Mutating an antibody Fv against the carrier domain of VdtX

The target was the carrier domain of the highly reducing polyketide synthase VdtX from Byssochlamys spectabilis: PSATQFVSLEIARWVFDLLMKPVDDDSEIDLSRSLVDVGLDSLAAVEMRSWLKSSLGLDISVLEIMASPSLAAMGEHVIREL

The starting Fv was: VH: QVQLVQSGAEVKKPGASVKVSCKASGYTFTSYPIEWVRQAPRQGLEWMGEIIVVLDFTRLNQKFKDRVTMTRDTSTSTVYMELSSLRSEDTAVYYCARARHNQPADYWGQGTLVTVSS VL: DIVMTQTPLSLSVTPGQPASISCRSSQSLQDSRANIPLYWYLHKPGQPPQLLIYEVSNRFSGVPDRFSGSGSGTDFTLKISRVEAEDVGVYYCMQGLQIPRTFGGGTKVEIK

The two are predicted to dock like this:
């Protein structure tokens, strides 16, 4: 998988685990959906910001997370900041 | 079948460096992180760090941060762990293991004994 | 770092009898997500460690059903309902919540 695809899927899995909406495999994940569409709210975005900082050393703001147009775009953003 | 094959045993003097290889087969190399765990004689297991292969990104136990380097070669499906400034307490068996992000290691290499002695 | 404390340090068991190993973490392993990253490994001399239990209670593929895990918060237990000769080795718990990942000190299980 591409680096962007890998990160996008990890973000998606993290969100689904947080929201108690687990998926069986990656093929069920639609990366074109926005984080807000999958159910991410501002409190969860604070959690995601913390997770990205601890996991990858990235400090992406809550506003940037909430404004991302899709899971795929979020993955691209993360890869650019690495 | 998933397999991780490590390089052979090494004997080193204090102050030297050692580089252990871990060759992966039986799965898509870039889909899984590789982590390193060691065990000194009569001691428990100690996590050293991991490399997220597709990203070439490492997360290290701070204890080793200045002395350990993890690299990968996607053309040979091989990960390397280099430990520098060796001390006698670095004598241990070093294992590589395949993990998925936020999941425990499921398949392990056979281990590489590194002996540091004067 | 999260300290993982195992008891007992060693256990000598008559074949066919149960065994129980305790693991305590220095802080709760539960975060805002549902999964609790507490794992159990068996390490036999001359072999690499093998995964037995992931996320407290789930048996890894190929692990006999005589192995079971339980617990929450800071207190976790591995049970072997009927110890067999092939179960001899050192058992480790491990937390996956924080970097560095940390193992318990190990529990040696042997047959008497």
């Amino acid at each position: 998988p591409s680096a962007t695809q890998f990160v996008s899927l990890e973000i998606a899995r993290w969100v689904f685990d947080l929201l108690m909406k687990p998926v069986d495999d990656d093929s069920e994940i639609d990366l074109s959906r926005s984080l807000v569409d999958v159910g991410l709210d501002s409190l969860a975005a604070v959690e995601m910001r913390s997770w990205l900082k601890s996991s990858l050393g990235l400090d992406i703001s809550v506003l940037e997370i909430m404004a991302s147009p899709s899971l795929a775009a979020m993955g691209e953003h993360v890869i650019r900041e690495l | 079948q998933v397999q991780l094959v490590q390089s052979g045993a090494e004997v080193k003097k204090p102050g030297a460096s050692v580089k252990v290889s871990c060759k992966a087969s039986g799965y898509t190399f870039t889909s899984y992180p590789i982590e390193w765990v060691r065990q000194a004689p009569r001691q428990g297991l100690e996590w050293m760090g991991e490399i997220i292969v597709v990203l070439d990104f490492t997360r290290l136990n701070q204890k080793f941060k200045d002395r350990v380097t993890m690299t990968r070669d996607t053309s040979t499906s091989t990960v390397y762990m280099e430990l520098s400034s060796l001390r006698s307490e670095d004598t241990a068996v070093y294992y590589c293991a395949r993990a998925r992000h936020n999941q425990p290691a499921d398949y392990w290499g056979q281990g590489t004994l590194v002996t540091v002695s004067s | 770092d999260i300290v993982m404390t195992q008891t007992p340090l060693s256990l000598s068991v008559t074949p066919g009898q149960p065994a129980s190993i305790s693991c305590r973490s220095s802080q709760s392993l539960q975060d805002s997500r549902a999964n609790i990253p507490l794992y159990w490994y068996l390490h036999k001399p001359g072999q690499p460690p093998q995964l037995l239990i992931y996320e407290v209670s789930n048996r890894f593929s190929g692990v006999p059903d005589r192995f079971s895990g339980s617990g929450s918060g800071t207190d976790f237990t591995l049970k072997i309902s009927r110890v067999e000769a092939e179960d001899v080795g050192v058992y480790y718990c491990m937390q996956g919540l924080q970097i560095p990942r940390t193992f318990g000190g190990g529990t040696k299980v042997e047959i008497k």

Numbering is sequential along each chain. Binder residues are marked VH or VL, and unmarked residues are the target's. All structures were predicted, and each mutation's effect was judged from the modelled interface, with nothing measured.

The site was largely helical. In CDR-H2, VH Ile52, Val54, Leu55 and Phe57 covered a hydrophobic patch formed by the target's Ala3, Phe6, Val7, Leu56 and Leu82. CDR-H3 met Glu10 and Arg13, while CDR-L1 lay against Trp14, Asp17, Leu18 and Met20 and hydrogen-bonded to Glu47.

1. Arginine in place of VL Asn35, in CDR-L1, was favored by the calculation. The asparagine had only grazed Asp17. The longer, positive side chain formed salt bridges with Asp17 and Asp24, rested against Pro22 and hydrogen-bonded to the Val23 backbone, apparently a good match for this acidic stretch. The mutation was kept.

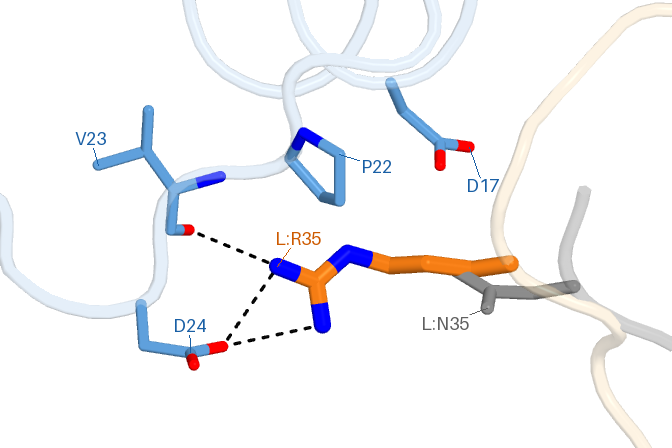
Arginine (orange) in place of VL Asn35 (gray), with target Asp17, Pro22, Val23 and Asp24 in blue. Here and below, any dashes link polar atoms that lie close in one sampled model; the discussion ignores those that don't recur across predictions.

2. Glycine in place of VL Arg35 was strongly disfavored relative to the best design so far. The complex could no longer be modelled reliably. Glycine offers no side chain for the salt bridges and may also have loosened the loop, so arginine stayed.

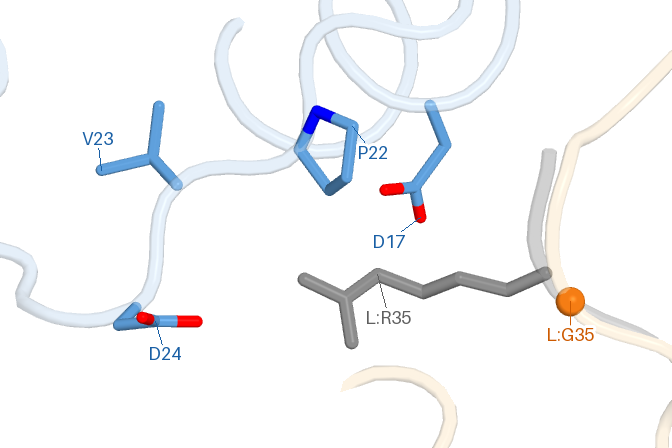
Glycine in place of VL Arg35, with target Asp17, Pro22, Val23 and Asp24.

3. Lysine in place of VL Arg33, with glycine in place of VL Arg35, was computed to be very unfavorable. VL Arg33 had lain against Trp14, Asp17 and Leu18, but the variant's placement was uncertain. Since the glycine alone had done similar damage, little could be learned about the lysine.

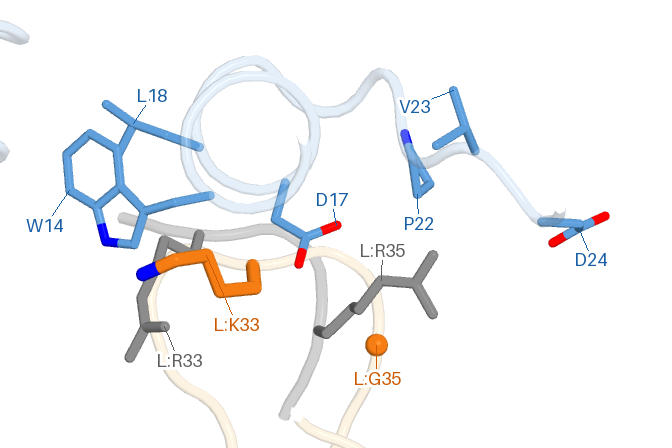
Lysine and glycine in place of VL Arg33 and Arg35, with target Trp14, Asp17, Leu18 and Asp24.

4. This trial put tyrosine in place of VH Val54, lysine in place of VH Arg100, tryptophan in place of VL Arg33 and histidine in place of VL Arg35, and the calculation strongly disfavored it. No dependable arrangement emerged. Mostly neutral histidine would be a poor partner for Asp17 and Asp24, but the blame could not be apportioned.

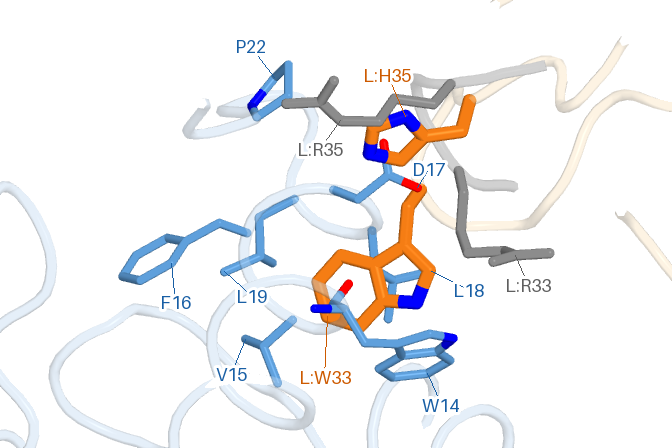
Tryptophan and histidine in place of VL Arg33 and Arg35, laid onto the earlier pose, with target Trp14, Asp17, Leu18 and Pro22.

5. Tyrosines in place of both VH Val54 and VH Arg100 were computed to be highly unfavorable. The valine had fitted against Ala3 and Phe6, and the CDR-H3 arginine had paired with Glu10 and Asp26 despite the nearby positive Arg13. Crowding or lost charge could have been responsible, though there was no trustworthy model to check.

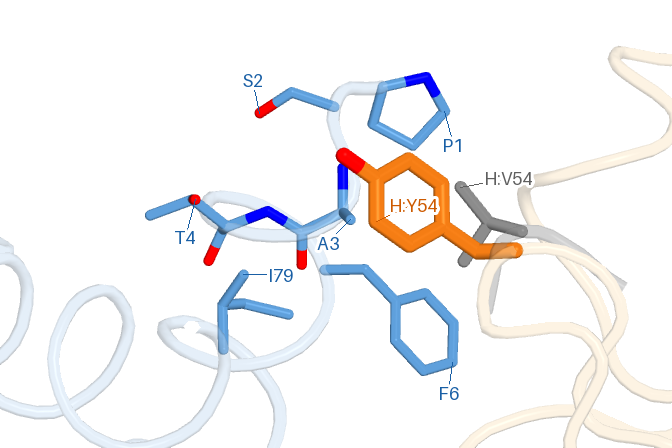
Tyrosine in place of VH Val54, laid onto the earlier pose, with target Ala3, Phe6 and Ile79.

6. The calculation favored leucine in place of VH His101, in CDR-H3, and it was carried forward. Both residues packed against Glu10, and VL Ala34 lost its packing with Asp17, so the contacts did not explain the gain. A nonpolar side chain may have better suited the neighborhood of Phe6.

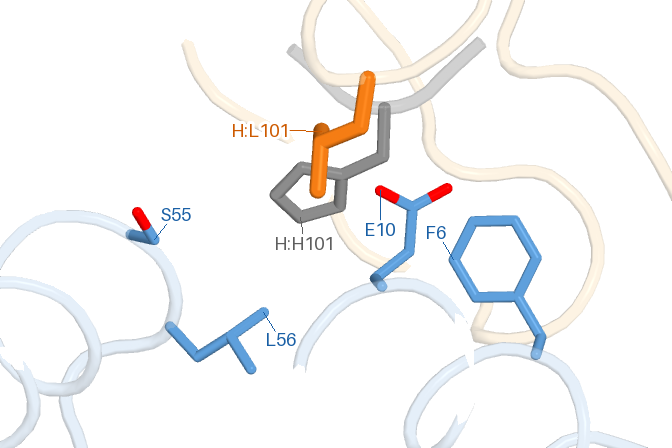
Leucine in place of VH His101, with target Phe6, Glu10, Ser55 and Leu56.

7. Leucine in place of VH Val54 was strongly disfavored by the calculation. It still met Ala3 and Phe6 and also reached Pro1, while VH Pro33 came away from Phe6. These modest changes hardly accounted for so large a penalty, but leucine's shape may have fitted poorly.

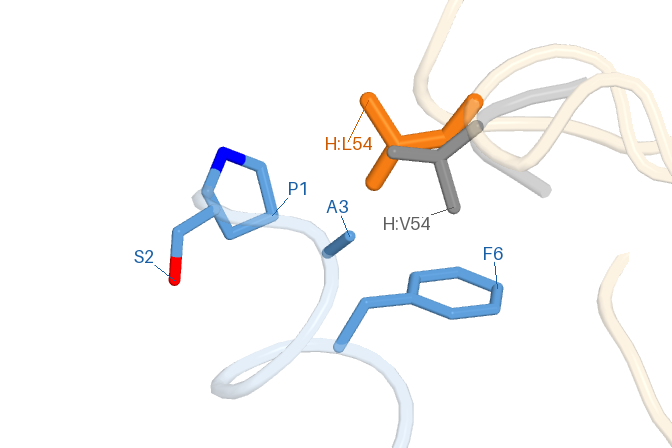
Leucine in place of VH Val54, with target Pro1, Ser2, Ala3 and Phe6.

8. Isoleucine in place of VH Val54 was computed to be about neutral, and valine stayed. Isoleucine added Ser2 to the contacts with Ala3 and Phe6. VH Pro33 again left Phe6, so that loss alone could not explain the leucine result. The position seemed to prefer the beta branching that valine and isoleucine share.

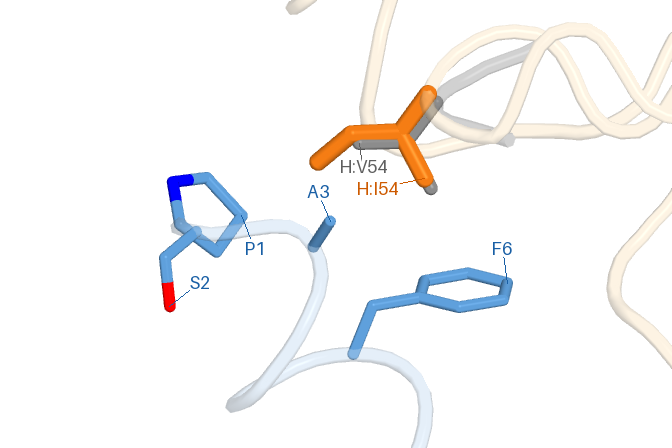
Isoleucine in place of VH Val54, with target Pro1, Ser2, Ala3 and Phe6.

9. Tyrosines in place of VH Leu55 and VL Ala34, histidine in place of VH Leu101 and isoleucine in place of VL Arg33 were together strongly disfavored. VH Leu55 had touched Ala3, Val7 and Leu82, and VL Ala34 had sat close enough to Asp17 for backbone hydrogen bonding. The rings may have been too bulky, but the variant could not be placed with confidence and no mutation was isolated.

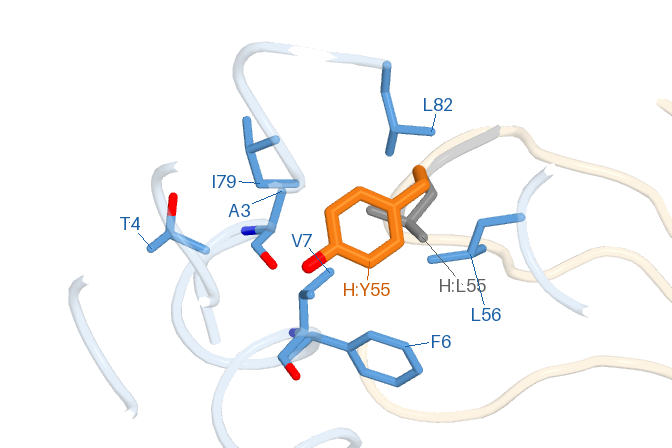
Tyrosine in place of VH Leu55, laid onto the earlier pose, with target Ala3, Val7 and Leu82.

10. Prolines in place of VH Val53 and VL Ile99, serine in place of VH Ala99 and lysine in place of VL Arg35 left the calculation essentially indifferent and were not kept. Of the replaced residues, only the arginine had made steady contact. The Fv shifted, the lysine paired with Asp17 and VH Leu101 reached Trp51, while VH Arg100 lost Asp26. In this company, another positive residue seemed adequate at VL 35.

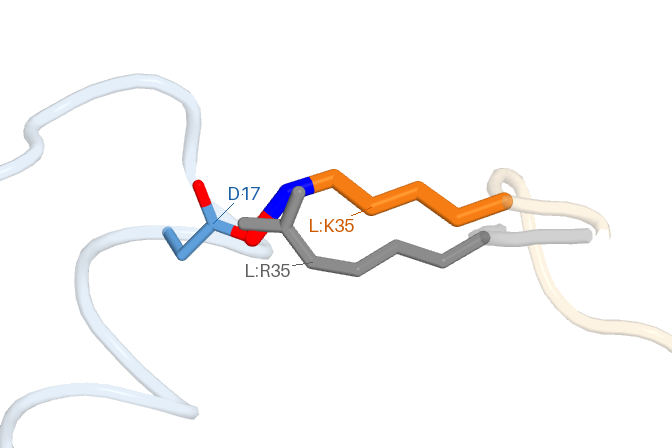
Lysine in place of VL Arg35 beside target Asp17, with the old binder laid onto the new pose.

11. Arginines in place of VH Gln103 and VL Pro37 were computed to be favorable, and both entered the best design so far. Neither original residue had engaged the target consistently. VH Arg103 formed salt bridges with Asp17 and Asp24 and hydrogen-bonded to the Val23 backbone, although it approached Arg13. VL Arg37 just brushed Trp14. The contacts pointed to VH Arg103, but neither mutation was tried alone.

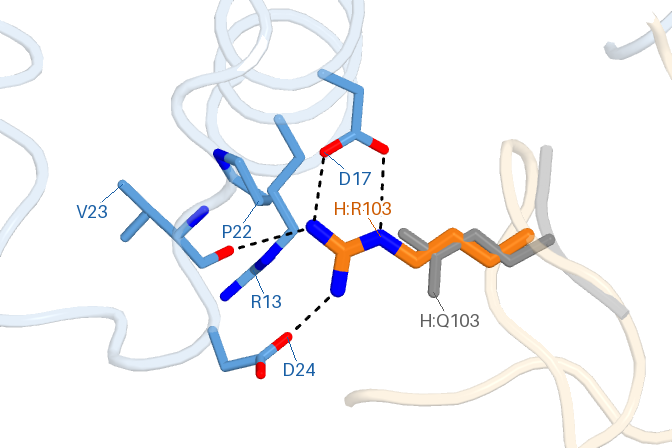
Arginine in place of VH Gln103, with target Arg13, Asp17, Val23 and Asp24 and the old binder laid onto the new pose.

12. Lysine in place of VH Pro33, in CDR-H1, was disfavored by the calculation. Proline had rested on Phe6, whereas lysine found no lasting partner. CDR-H3 also changed, which may have contributed: VH Leu101 lost its backbone hydrogen bond to Glu10, and VH Asn102 traded packing against Trp14 for a hydrogen bond to Trp51.

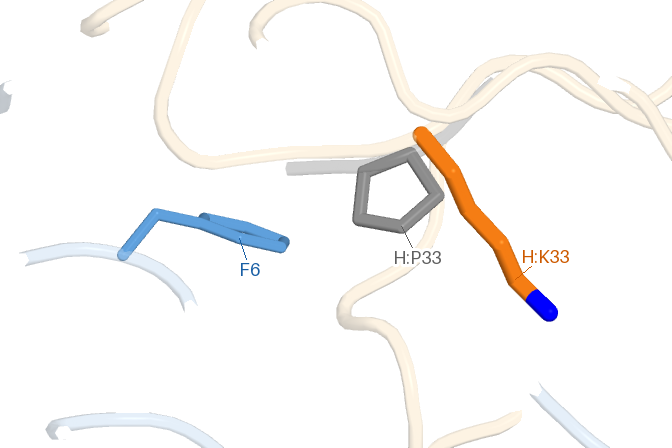
Lysine in place of VH Pro33, with target Phe6.

13. Leucine in place of VL Ile99, in CDR-L3, made no appreciable computed difference and was not adopted. Isoleucine had only skimmed Ser54 and leucine made no persistent contact, as might be expected at the rim of an interface.

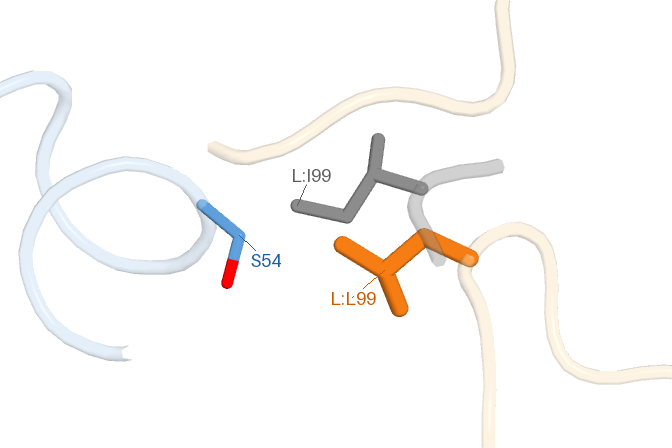
Leucine in place of VL Ile99, with target Ser54.

14. Isoleucine in place of VH Val54, glycine in place of VH Arg59, glutamine in place of VL Asp31 and leucine in place of VL Ser32 were jointly favored by the calculation, and all were kept. The isoleucine held Ala3 and Phe6, while the glycine gave up hydrogen bonds to the backbone of Ser54 and Ser55. VL Gln31 now packed against Glu47, the VL Leu32 backbone hydrogen-bonded to it, and VL Arg33 gained Leu18 and Asp41. Removing a negative charge near Glu47 plausibly helped, though no single mutation could be credited.

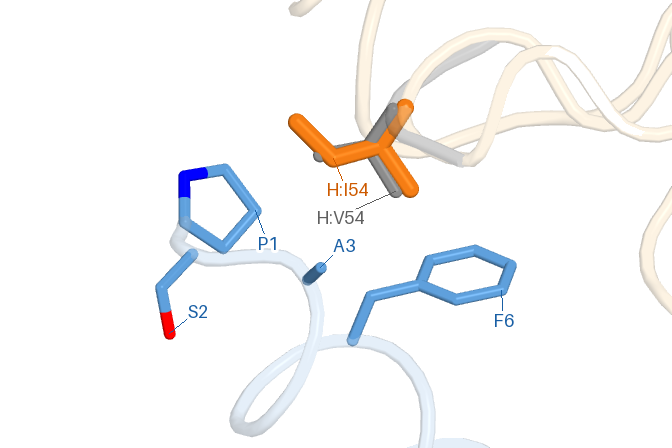
Isoleucine in place of VH Val54, beside target Pro1, Ser2, Ala3 and Phe6.

15. Asparagine in place of VH Leu101 was computed to be very unfavorable. Leucine had packed against Phe6 and Glu10, with its backbone hydrogen-bonded to Glu10 and Trp51. Asparagine scarcely reached Glu10, and the salt bridge from VH Arg100 to Glu10 disappeared. Like the comparison with histidine, this suggested a preference for a nonpolar side chain.

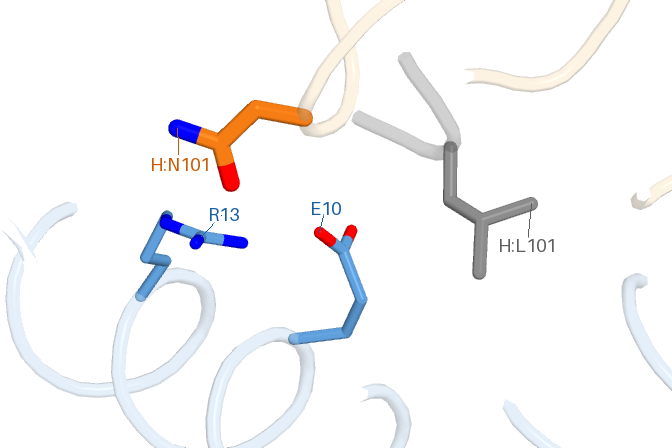
Asparagine in place of VH Leu101, with target Glu10 and Arg13 and the old binder laid onto the new pose.

16. Lysine in place of VH Pro33, with phenylalanine in place of VL Leu97, was computed to be roughly neutral, and neither was kept. The proline's contact with Phe6 and the leucine's backbone hydrogen bond to Ser54 were lost, while VH Leu55 gained Phe6 and VH Asn102 gained Trp51. These gains may have offset the cost seen for lysine in trial 12, but the background had also changed.

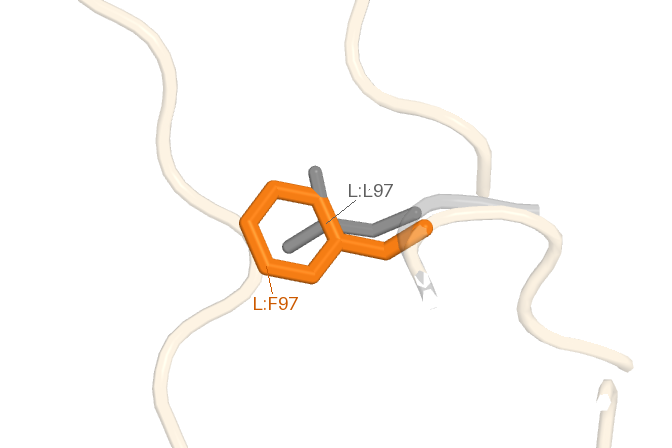
Phenylalanine in place of VL Leu97, with no target residue near enough to be drawn.

17. Tyrosine in place of VL Arg33 was strongly disfavored by the calculation. The ring preserved packing against Leu18, Leu43 and Ala44, and the backbone still bonded to Glu47. However, the salt bridge to Asp41 was gone, and VL Gln31 and VL Ala34 no longer packed against Glu47. Packing apparently could not substitute for arginine's charge.

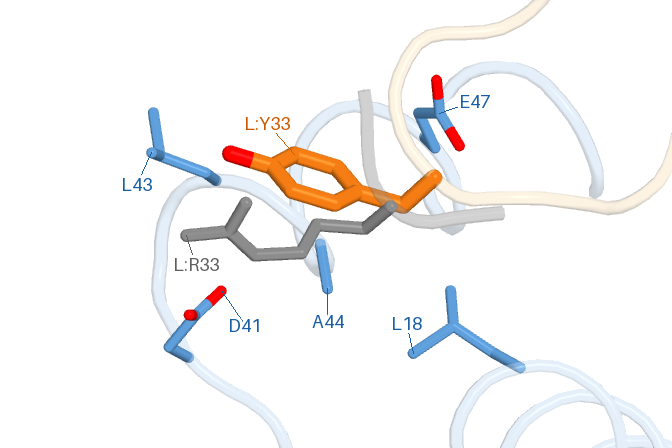
Tyrosine in place of VL Arg33, with target Leu18, Asp41, Leu43, Ala44 and Glu47.

The best design overall came from trial 14 and included the mutations of trials 1, 6 and 11. It was strongly favored over the start, and its interface was predicted with confidence.

Its sequence was: VH: QVQLVQSGAEVKKPGASVKVSCKASGYTFTSYPIEWVRQAPRQGLEWMGEIIVILDFTGLNQKFKDRVTMTRDTSTSTVYMELSSLRSEDTAVYYCARARLNRPADYWGQGTLVTVSS VL: DIVMTQTPLSLSVTPGQPASISCRSSQSLQQLRARIRLYWYLHKPGQPPQLLIYEVSNRFSGVPDRFSGSGSGTDFTLKISRVEAEDVGVYYCMQGLQIPRTFGGGTKVEIK

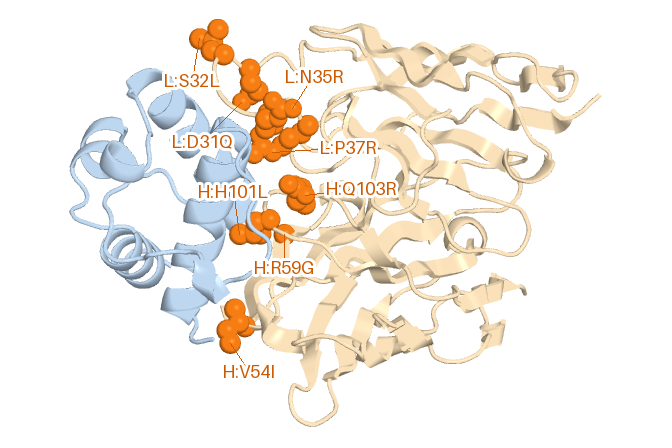
The final complex, with the target pale blue, the binder pale orange and the side chains that differ from the start as orange spheres.

Against this target, the predictions favored a binder with a hydrophobic face for Ala3, Phe6, Val7, Leu56 and Leu82, supplied by VH Pro33, Ile52, Ile54, Leu55 and Phe57. They preferred valine or isoleucine at VH 54, and leucine over histidine or asparagine at VH 101. They also favored positive side chains near the target's acids: VH Arg100 at Glu10, VH Arg103 and VL Arg35 around Asp17, and VL Arg33 at Asp41, with neutral side chains and the CDR-L1 backbone facing Glu47. The clearest things to avoid were glycine at VL 35, tyrosine at VL 33, leucine at VH 54 and asparagine at VH 101. Combinations that brought several large aromatic rings into the interface were also strongly disfavored.